# Changing an antibody Fv against human obscurin

Target, from human obscurin: GSSAPRFLTRPKAFVVSVGKDATLSCQIVGNPTPQVSWEKDQQPVAAGARFRLAQDGDLYRLTILDLALGDSGQYVCRARNAIGEAFAAVGLQVDAEA

Starting Fv, numbered sequentially along each chain: VH: QVQLQESGPGLVKPSETLSLTCTVSGGSISSSKLLWGWIRQPPGKGLEWIGSISYRGKTSYNPSLKSRVTISVDTSKNQFSLKMNSMTAADTAVYYCARQKRVLDPYIPNVFYYAFDYWGQGTLVTVSS VL: QSALTQPPSVSGAPGQRVAISCTGSSAYIGDDNYVHWYQQLPRTAPKLLIYGNDQRASGVPDRFSGSQSGTSASLVITGLQPEDEADYFCQSGSTFLPPNVFGTGTKVTVL

The predicted pose of the binder on its target:
């Protein structure tokens, strides 16, 4: 039957060095299949050269390539279907080169 | 050793604004691995997180208090501050400043959390007419 | 309205074992959250005791231990000493804002 989106796994907060890549991932279920989007600091994350969005079944990923200090922030994964919506928020910290 | 010290008035009238400052000594406030927090404790009761701030000024607040709280940081003075508007008798409490330290998960690479590892001595703020 | 519930008090004789529970919903205690514990001696500020569920802070005796399972966390004091008489608070540290929720507190009395 129909169900609102819910997270089976949430992205974890983590720290990565400048110049490396980061992947935020979460497992989301719902019926109908949810639409999933990502935000950084309350602003939509637009797919682009450095920002890759992917889905593999119920796994959803945001990959950020070649991290800069400005990529630090709060990221929110938001899932929505006709029944409802859910979100998970997590911190990504980018440290200066080690 | 890092020390935190609260300062500000101990008596506030109803409807007025509380203003407290925390002075950090024995270490720099300017670190990407630290957050600076305010916590309060009404007499004989439990602890309530008010909010936290990074040295760059990014804040987070307890949703129940957010509408009347502002936390700020002054890195040149190695200080951070709390303002809380519209004080009532229910706001009478000991107010603590505290440091939150980023701690890496010992089992999962690059995963972290924060813990309050140093606290000030606290300052009693009484709201009374 | 506390999201993390602790027993109001526990007691034990010197040398005995006491345990303090901290329970909440999966939003506050679960696989994605970390529980920290603070000791507050009478008329003093809280002091970090256990962080990250089970790690002892510097200078904390090994008779203090922490654990987390399901939606519950536990602080155990073995070999109870008179100086352990204090209030103890759990705190959930999660990645969500606002992440810092304290438990209702437990007074430990040494008989």
């Amino acid at each position: 039957g129909s169900s609102a989106p819910r997270f089976l796994t949430r992205p974890k907060a983590f720290v990565v060095s400048v110049g490396k890549d980061a992947t935020l991932s979460c497992q989301i279920v719902g019926n109908p299949t949810p639409q999933v989007s990502w935000e950084k600091d309350q602003q939509p994350v637009a797919a682009g050269a450095r920002f890759r969005l992917a889905q593999d079944g119920d796994l959803y990923r945001l990959t950020i390539l070649d991290l800069a200090l400005g990529d630090s922030g709060q990221y929110v994964c938001r899932a929505r279907n006709a029944i409802g919506e859910a979100f998970a928020a997590v911190g990504l910290q980018v440290d200066a080169e080690a | 050793q890092v020390q935190l010290q609260e300062s500000g008035p101990g008596l506030v009238k109803p409807s007025e604004t509380l203003s407290l400052t925390c002075t950090v000594s024995g270490g720099s406030i300017s670190s990407s691995k630290l957050l600076w927090g305010w916590i309060r404790q009404p007499p004989g009761k439990g602890l309530e997180w008010i909010g936290s701030i990074s040295y760059r000024g990014k804040t987070s607040y307890n949703p129940s208090l957010k509408s009347r709280v502002t936390i700020s940081v002054d890195t040149s003075k190695n200080q951070f501050s709390l303002k809380m508007n519209s004080m009532t008798a229910a706001d009478t409490a000991v107010y603590y400043c505290a440091r939150q330290k980023r701690v890496l998960d010992p089992y999962i690479p690059n995963v972290f959390y924060y813990a309050f590892d140093y606290w000030g001595q606290g300052t009693l703020v009484t709201v009374s007419s | 309205q506390s999201a993390l519930t602790q027993p109001p008090s526990v007691s034990g004789a010197p040398g005995q074992r006491v345990a303090i529970s901290c329970t909440g919903s999966s939003a506050y205690i679960g696989d994605d959250n970390y529980v920290h514990w603070y000791q507050q001696l009478p008329r003093t500020a809280p002091k970090l005791l256990i962080y990250g569920n089970d790690q002892r802070a510097s200078g904390v005796p090994d008779r203090f231990s922490g654990s987390q399972s399901g939606t519950s966390a536990s602080l155990v004091i073995t070999g109870l000493q008179p100086e352990d008489e204090a209030d103890y608070f759990c705190q959930s540290g999660s990645t969500f804002l606002p992440p810092n929720v304290f438990g209702t507190g437990t007074k430990v009395t040494v008989l």

All structures and effects on binding here are a model's predictions, not measurements.

## Round 1: heavy-chain Arg102→Met

Methionine replaces a CDR-H3 arginine that rests against target Val15, hydrogen-bonds to Gln93 and forms a salt bridge with Asp95. The result is a large predicted loss, and the starting design remains the current lead. The variant cannot be placed reliably on the target. Methionine is long but uncharged and cannot donate a side-chain hydrogen bond, so the arginine's polar tip probably matters most.

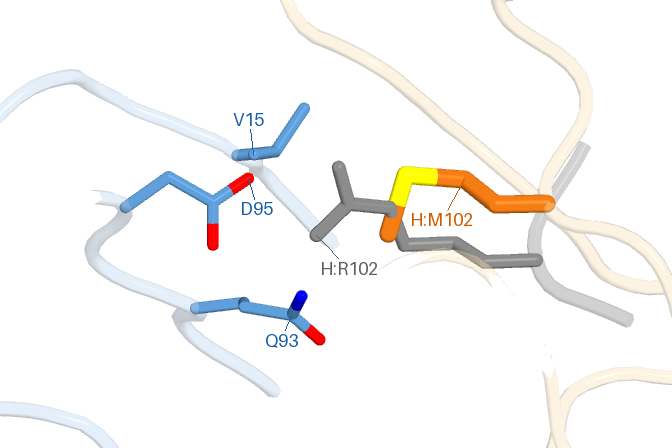
Heavy-chain Arg102→Met, with the old side chain gray, the new one orange, and target Val15, Gln93 and Asp95 blue. In every panel, a dashed line is a polar contact in that particular model; the text follows the consensus of the predictions, so the two can differ.

## Round 2: heavy-chain Leu104→Pro and light-chain Thr95→Lys

Leu104 in CDR-H3 grazes target Val15, while Thr95 in CDR-L3 lies against target Ala13 and hydrogen-bonds to the Ala89 backbone. With both replaced, predicted affinity falls sharply. No dependable binding orientation emerges. Proline may distort its loop, or lysine may be too long for the threonine's site.

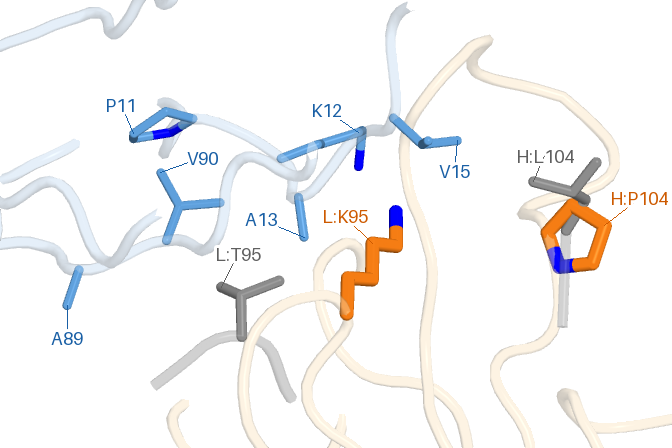
Heavy-chain Leu104→Pro and light-chain Thr95→Lys, overlaid on the earlier pose, with target Pro11, Lys12, Ala13, Val15, Ala89 and Val90.

## Round 3: heavy-chain Ser32→Met and Lys58→Arg, light-chain Ser94→Asp

Ser32 in CDR-H1 brushes target Gln93 and Asp95, Lys58 in CDR-H2 forms a salt bridge with target Asp41, and Ser94 in CDR-L3 makes no lasting contact. The modelled interface improves, and all three changes enter the current lead.

Arg58 keeps the salt bridge, Met32 skims a wider target patch including Leu69 and Val94, and Asp94 just reaches target Ala13. Light-chain Leu97 now meets target Phe87, while light-chain Phe96 loses its packing against target Arg10 and Ala88. The benefit cannot be assigned to any one change.

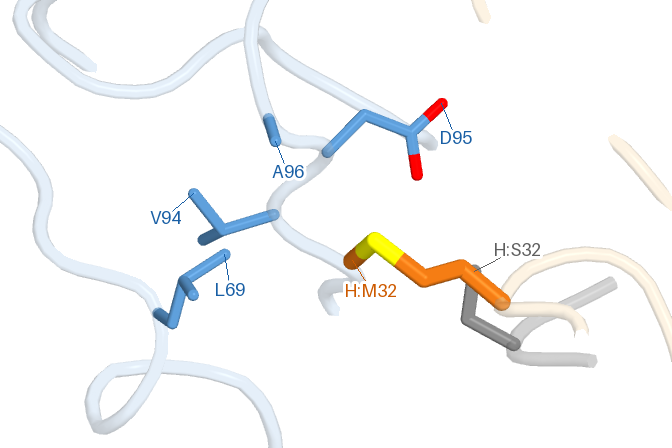
Heavy-chain Ser32→Met beside target Leu69, Val94, Asp95 and Ala96.

## Round 4: heavy-chain Arg102→Tyr and light-chain Asp32→Gln

Tyrosine replaces the arginine engaging target Val15, Gln93 and Asp95, and glutamine replaces a CDR-L1 aspartate in faint contact with target Arg10 and Lys12. A large predicted loss follows. The complex has no reliable geometry, plausibly because tyrosine, like methionine, offers target Asp95 no positive charge.

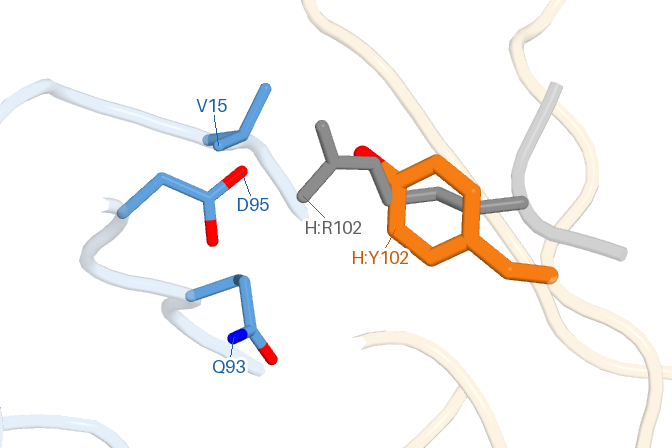
Heavy-chain Arg102→Tyr beside target Val15, Gln93 and Asp95.

## Round 5: heavy-chain Arg58→His and Arg102→Val

These arginines form salt bridges with target Asp41 and Asp95, respectively. Predicted affinity falls steeply when both are changed, and the Fv's placement becomes uncertain. Valine is short and nonpolar and histidine is mostly neutral, so neither is likely to pair well with an aspartate.

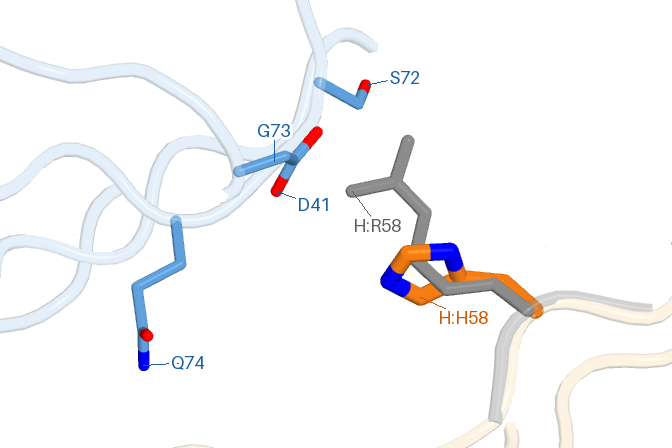
Heavy-chain Arg58→His, overlaid on the earlier pose, with target Asp41, Ser72, Gly73 and Gln74.

## Round 6: heavy-chain Arg58→His and Val111→Leu, light-chain Ala27→Ser

Arg58 pairs with target Asp41, Val111 in CDR-H3 leans on target Lys12, and Ala27 in CDR-L1 grazes target Arg10. The modelled interface deteriorates.

Leu111 reaches target Phe14 as well as Lys12, but His58 and Ser27 hold no stable contact. Target Lys12 also loses its packing with heavy-chain Ile108 and its backbone hydrogen bond with light-chain Asp31. These losses and the missing salt bridge probably outweigh the added packing.

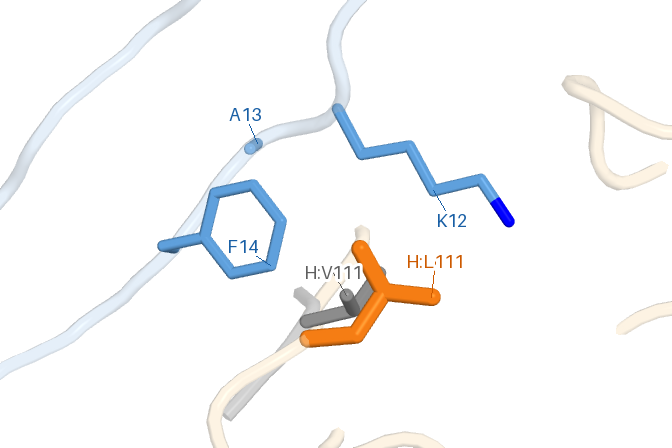
Heavy-chain Val111→Leu beside target Lys12, Ala13 and Phe14.

## Round 7: light-chain Leu97→Gly

This change removes a CDR-L3 side chain that sits against target Phe87 and Ala89. Predicted affinity rises, and the variant becomes the current lead. Gly97 makes only light contact with target Gln74, Ala89, Val90 and Gly91. The contacts alone do not explain the gain; glycine's small size and backbone freedom may let the loop settle more comfortably.

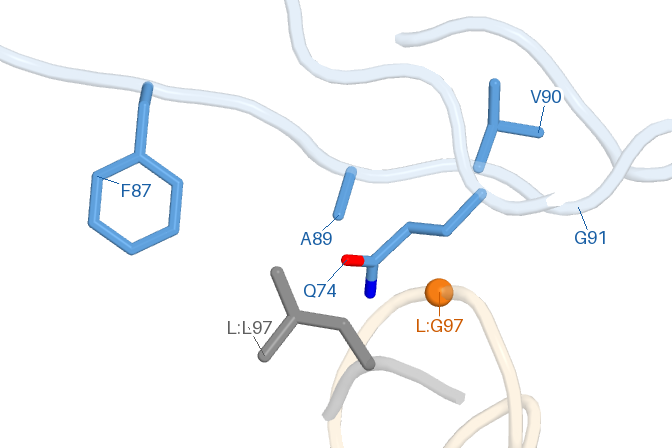
Light-chain Leu97→Gly beside target Gln74, Phe87, Ala89, Val90 and Gly91.

## Round 8: heavy-chain Asn110→Gly and light-chain Phe96→Ile

Asn110 in CDR-H3 hydrogen-bonds to the backbone of target Val15 through both its backbone and its side chain. Phe96 in CDR-L3 makes a backbone hydrogen bond to target Gln74. Together the changes bring a large predicted loss.

Both positions keep their backbone bonds, and Ile96 packs against target Gln74 and Gly91, but the asparagine's side-chain bond is gone, which may loosen CDR-H3. Light-chain Asp32 also stops packing against target Arg10, and heavy-chain Arg58 loses a hydrogen bond to the target Ser72 backbone. Neither change can be blamed alone.

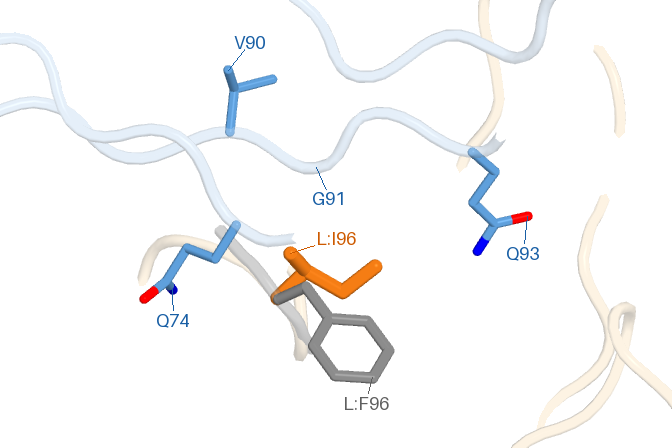
Light-chain Phe96→Ile beside target Gln74, Val90, Gly91 and Gln93.

## Round 9: light-chain Pro98→Asn

Asparagine replaces a CDR-L3 proline that only brushes target Ala89. Predicted affinity falls. Asn98 gains a hydrogen bond to target Arg10, but heavy-chain Arg58 loses its bond to target Ser72, even as it escapes the like charge of target Lys40. Proline's rigid ring may be worth more than the new bond.

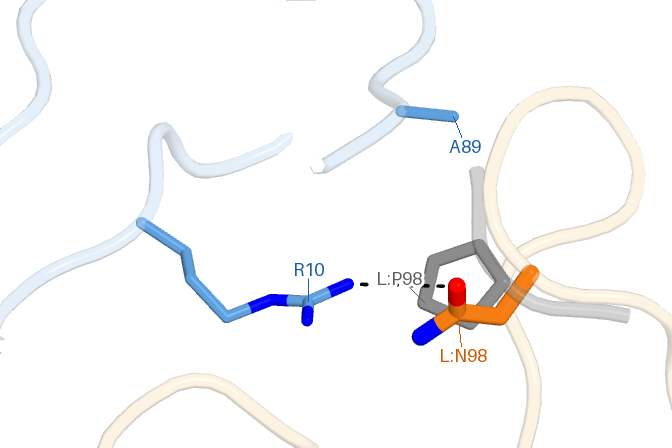
Light-chain Pro98→Asn beside target Arg10 and Ala89.

## Round 10: light-chain Asn100→Pro

Asn100 in CDR-L3 has no persistent target contact. With proline there, the modelled interface deteriorates. Pro100 also stays off the target, so the effect is probably indirect, through loop shape. Light-chain Phe96 gains packing against target Gly91, but hydrogen bonds from heavy-chain Arg58 to target Ser72 and from light-chain Asp32 to target Arg10 disappear.

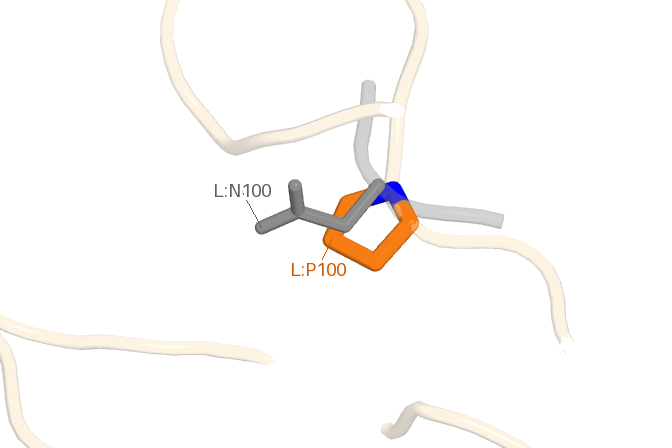
Light-chain Asn100→Pro, with no target residue near enough to draw.

## Round 11: heavy-chain Pro106→Arg, light-chain Phe96→Ile and Pro98→Asn

Pro106 in CDR-H3 has no stable target contact, Phe96 bonds through its backbone to target Gln74, and Pro98 grazes target Ala89. The combination gives a predicted loss. Ile96 trades the hydrogen bond for packing against target Phe87 and Ala88, while Arg106 and Asn98 find no steady partner. Pro98→Asn, unfavorable by itself, may account for some of the loss.

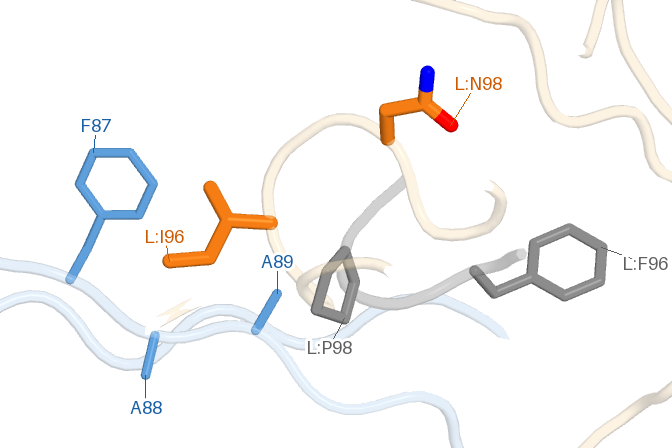
Light-chain Phe96→Ile and Pro98→Asn, with the old binder overlaid on the new pose, beside target Phe87, Ala88 and Ala89.

## Round 12: heavy-chain Met32→Arg and Arg102→Tyr, light-chain Phe96→Met

In the current lead, Met32 rests on target Asp95, Arg102 forms its salt bridge with the same residue, and Phe96 bonds to target Gln74. Predicted affinity falls sharply, and no trustworthy complex is obtained. Losing Arg102 is the likeliest cause, and an arginine at heavy-chain position 32 does not rescue this combination.

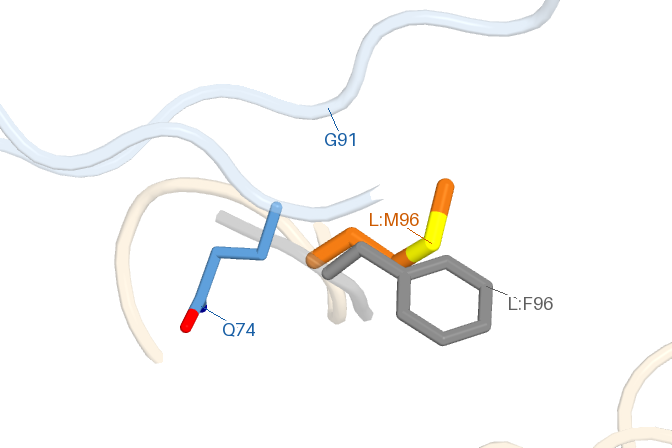
Light-chain Phe96→Met beside target Gln74 and Gly91.

## Round 13: light-chain Pro98→Trp

A bulky aromatic residue replaces the proline near target Ala89. The outcome is a predicted loss. Trp98 lies against target Arg10, but heavy-chain Arg58 again loses its bond to target Ser72. Since both asparagine and tryptophan reach Arg10 yet fare worse, this position probably serves mainly to shape the loop.

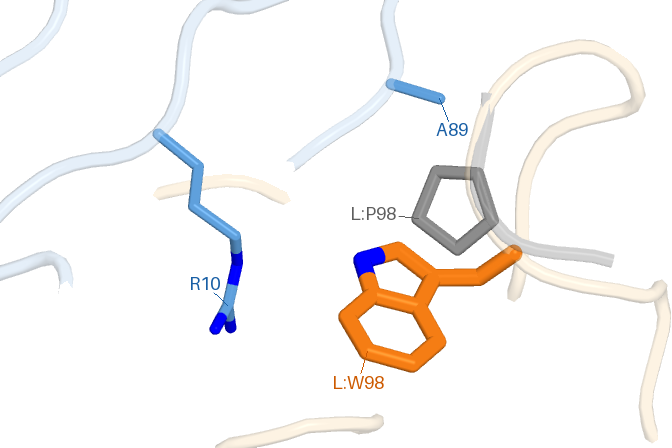
Light-chain Pro98→Trp beside target Arg10 and Ala89.

## Round 14: light-chain Ala57→Pro

Ala57 in CDR-L2 makes no lasting contact with the target. Predicted affinity is essentially unchanged, and the current lead keeps alanine. Proline makes no steady contact either, which suggests the site has little bearing on the interface.

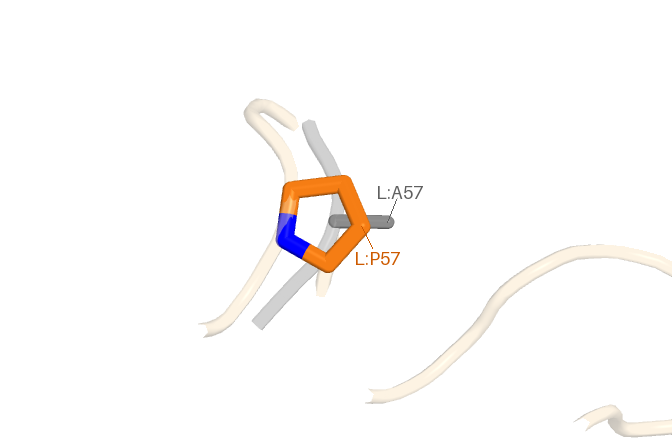
Light-chain Ala57→Pro, with no target residue near enough to draw.

## Round 15: heavy-chain Met32→Ser and Pro106→Arg

Met32, resting on target Asp95, reverts to serine, and arginine replaces Pro106, which has no steady target partner. The pair yields a predicted gain and is carried forward.

Ser32 now makes a backbone hydrogen bond to target Gln93, while Arg106 holds no stable contact. The smaller serine may let CDR-H1 approach more closely, though an indirect contribution from Arg106 cannot be excluded.

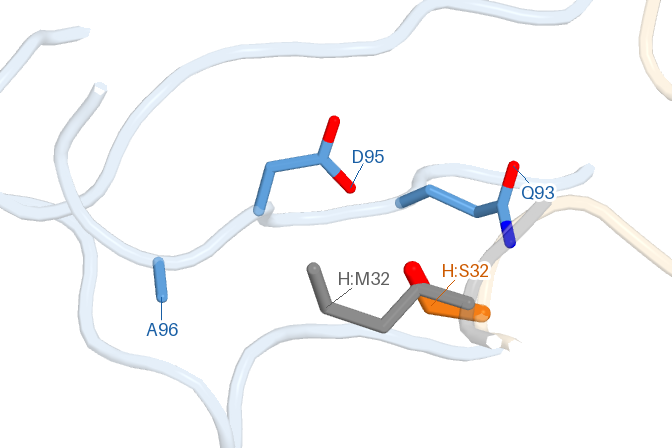
Heavy-chain Met32→Ser beside target Gln93, Asp95 and Ala96.

## Round 16: heavy-chain Ser54→Asp, light-chain Tyr28→Asn and Phe96→Ile

Neither Ser54 in CDR-H2 nor Tyr28 in CDR-L1 steadily touches the target, whereas Phe96 bonds to target Gln74. The modelled interface deteriorates badly.

The Fv shifts, Ile96 settles against target Ala89, and Asp54 and Asn28 remain unengaged. Heavy-chain Ser32 loses its bond to target Gln93, Arg58 its salt bridge, and Asn110 its side-chain bond to target Val15. The shift probably spreads the damage, but its source cannot be isolated.

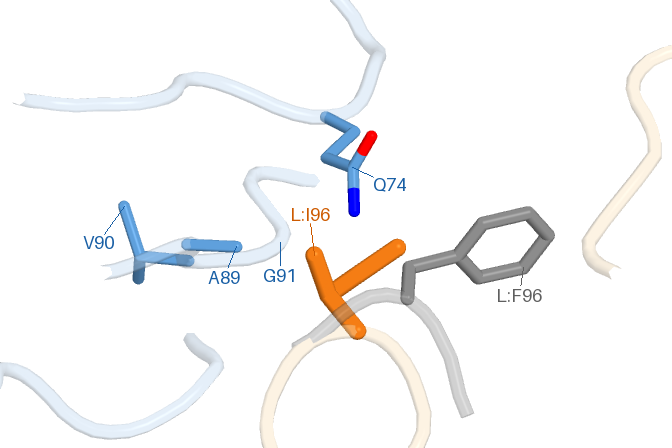
Light-chain Phe96→Ile beside target Gln74, Ala89, Val90 and Gly91.

## The final design: heavy-chain Lys58→Arg and Pro106→Arg, light-chain Ser94→Asp and Leu97→Gly

The round 15 design is the best overall, with a large predicted gain over the start and a confidently modelled interface.

Final sequence: VH: QVQLQESGPGLVKPSETLSLTCTVSGGSISSSKLLWGWIRQPPGKGLEWIGSISYRGRTSYNPSLKSRVTISVDTSKNQFSLKMNSMTAADTAVYYCARQKRVLDRYIPNVFYYAFDYWGQGTLVTVSS VL: QSALTQPPSVSGAPGQRVAISCTGSSAYIGDDNYVHWYQQLPRTAPKLLIYGNDQRASGVPDRFSGSQSGTSASLVITGLQPEDEADYFCQSGDTFGPPNVFGTGTKVTVL

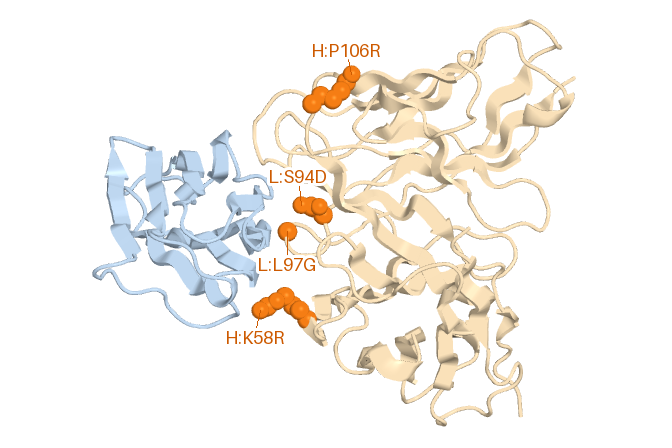
The final complex, with the target pale blue, the binder pale orange, and side chains that differ from the start as orange spheres.

The predictions favor positive side chains facing the target's aspartates: heavy-chain Arg102 at Asp95, and heavy-chain Arg58 at Asp41, where lysine also forms the bridge. CDR-H3 carries much of the remaining interface. Its Asn110 and Phe112 pair backbone to backbone with target Val15 and Ala13, and the phenylalanine packs along that stretch. Nonpolar Ile108 and Val111 lie against target Lys12, while Tyr114, like Ser32 of CDR-H1, hydrogen-bonds to target Gln93.

In the light chain, Asp31 and Asp32 meet target Lys12 and Arg10, and CDR-L3 does best with glycine at 97, proline at 98 and asparagine rather than proline at 100. Phe96 appears worth keeping, although it is never changed alone. The predictions argue against uncharged replacements for heavy-chain Arg102 or Arg58, and against adding a local contact at the cost of hydrogen bonds elsewhere.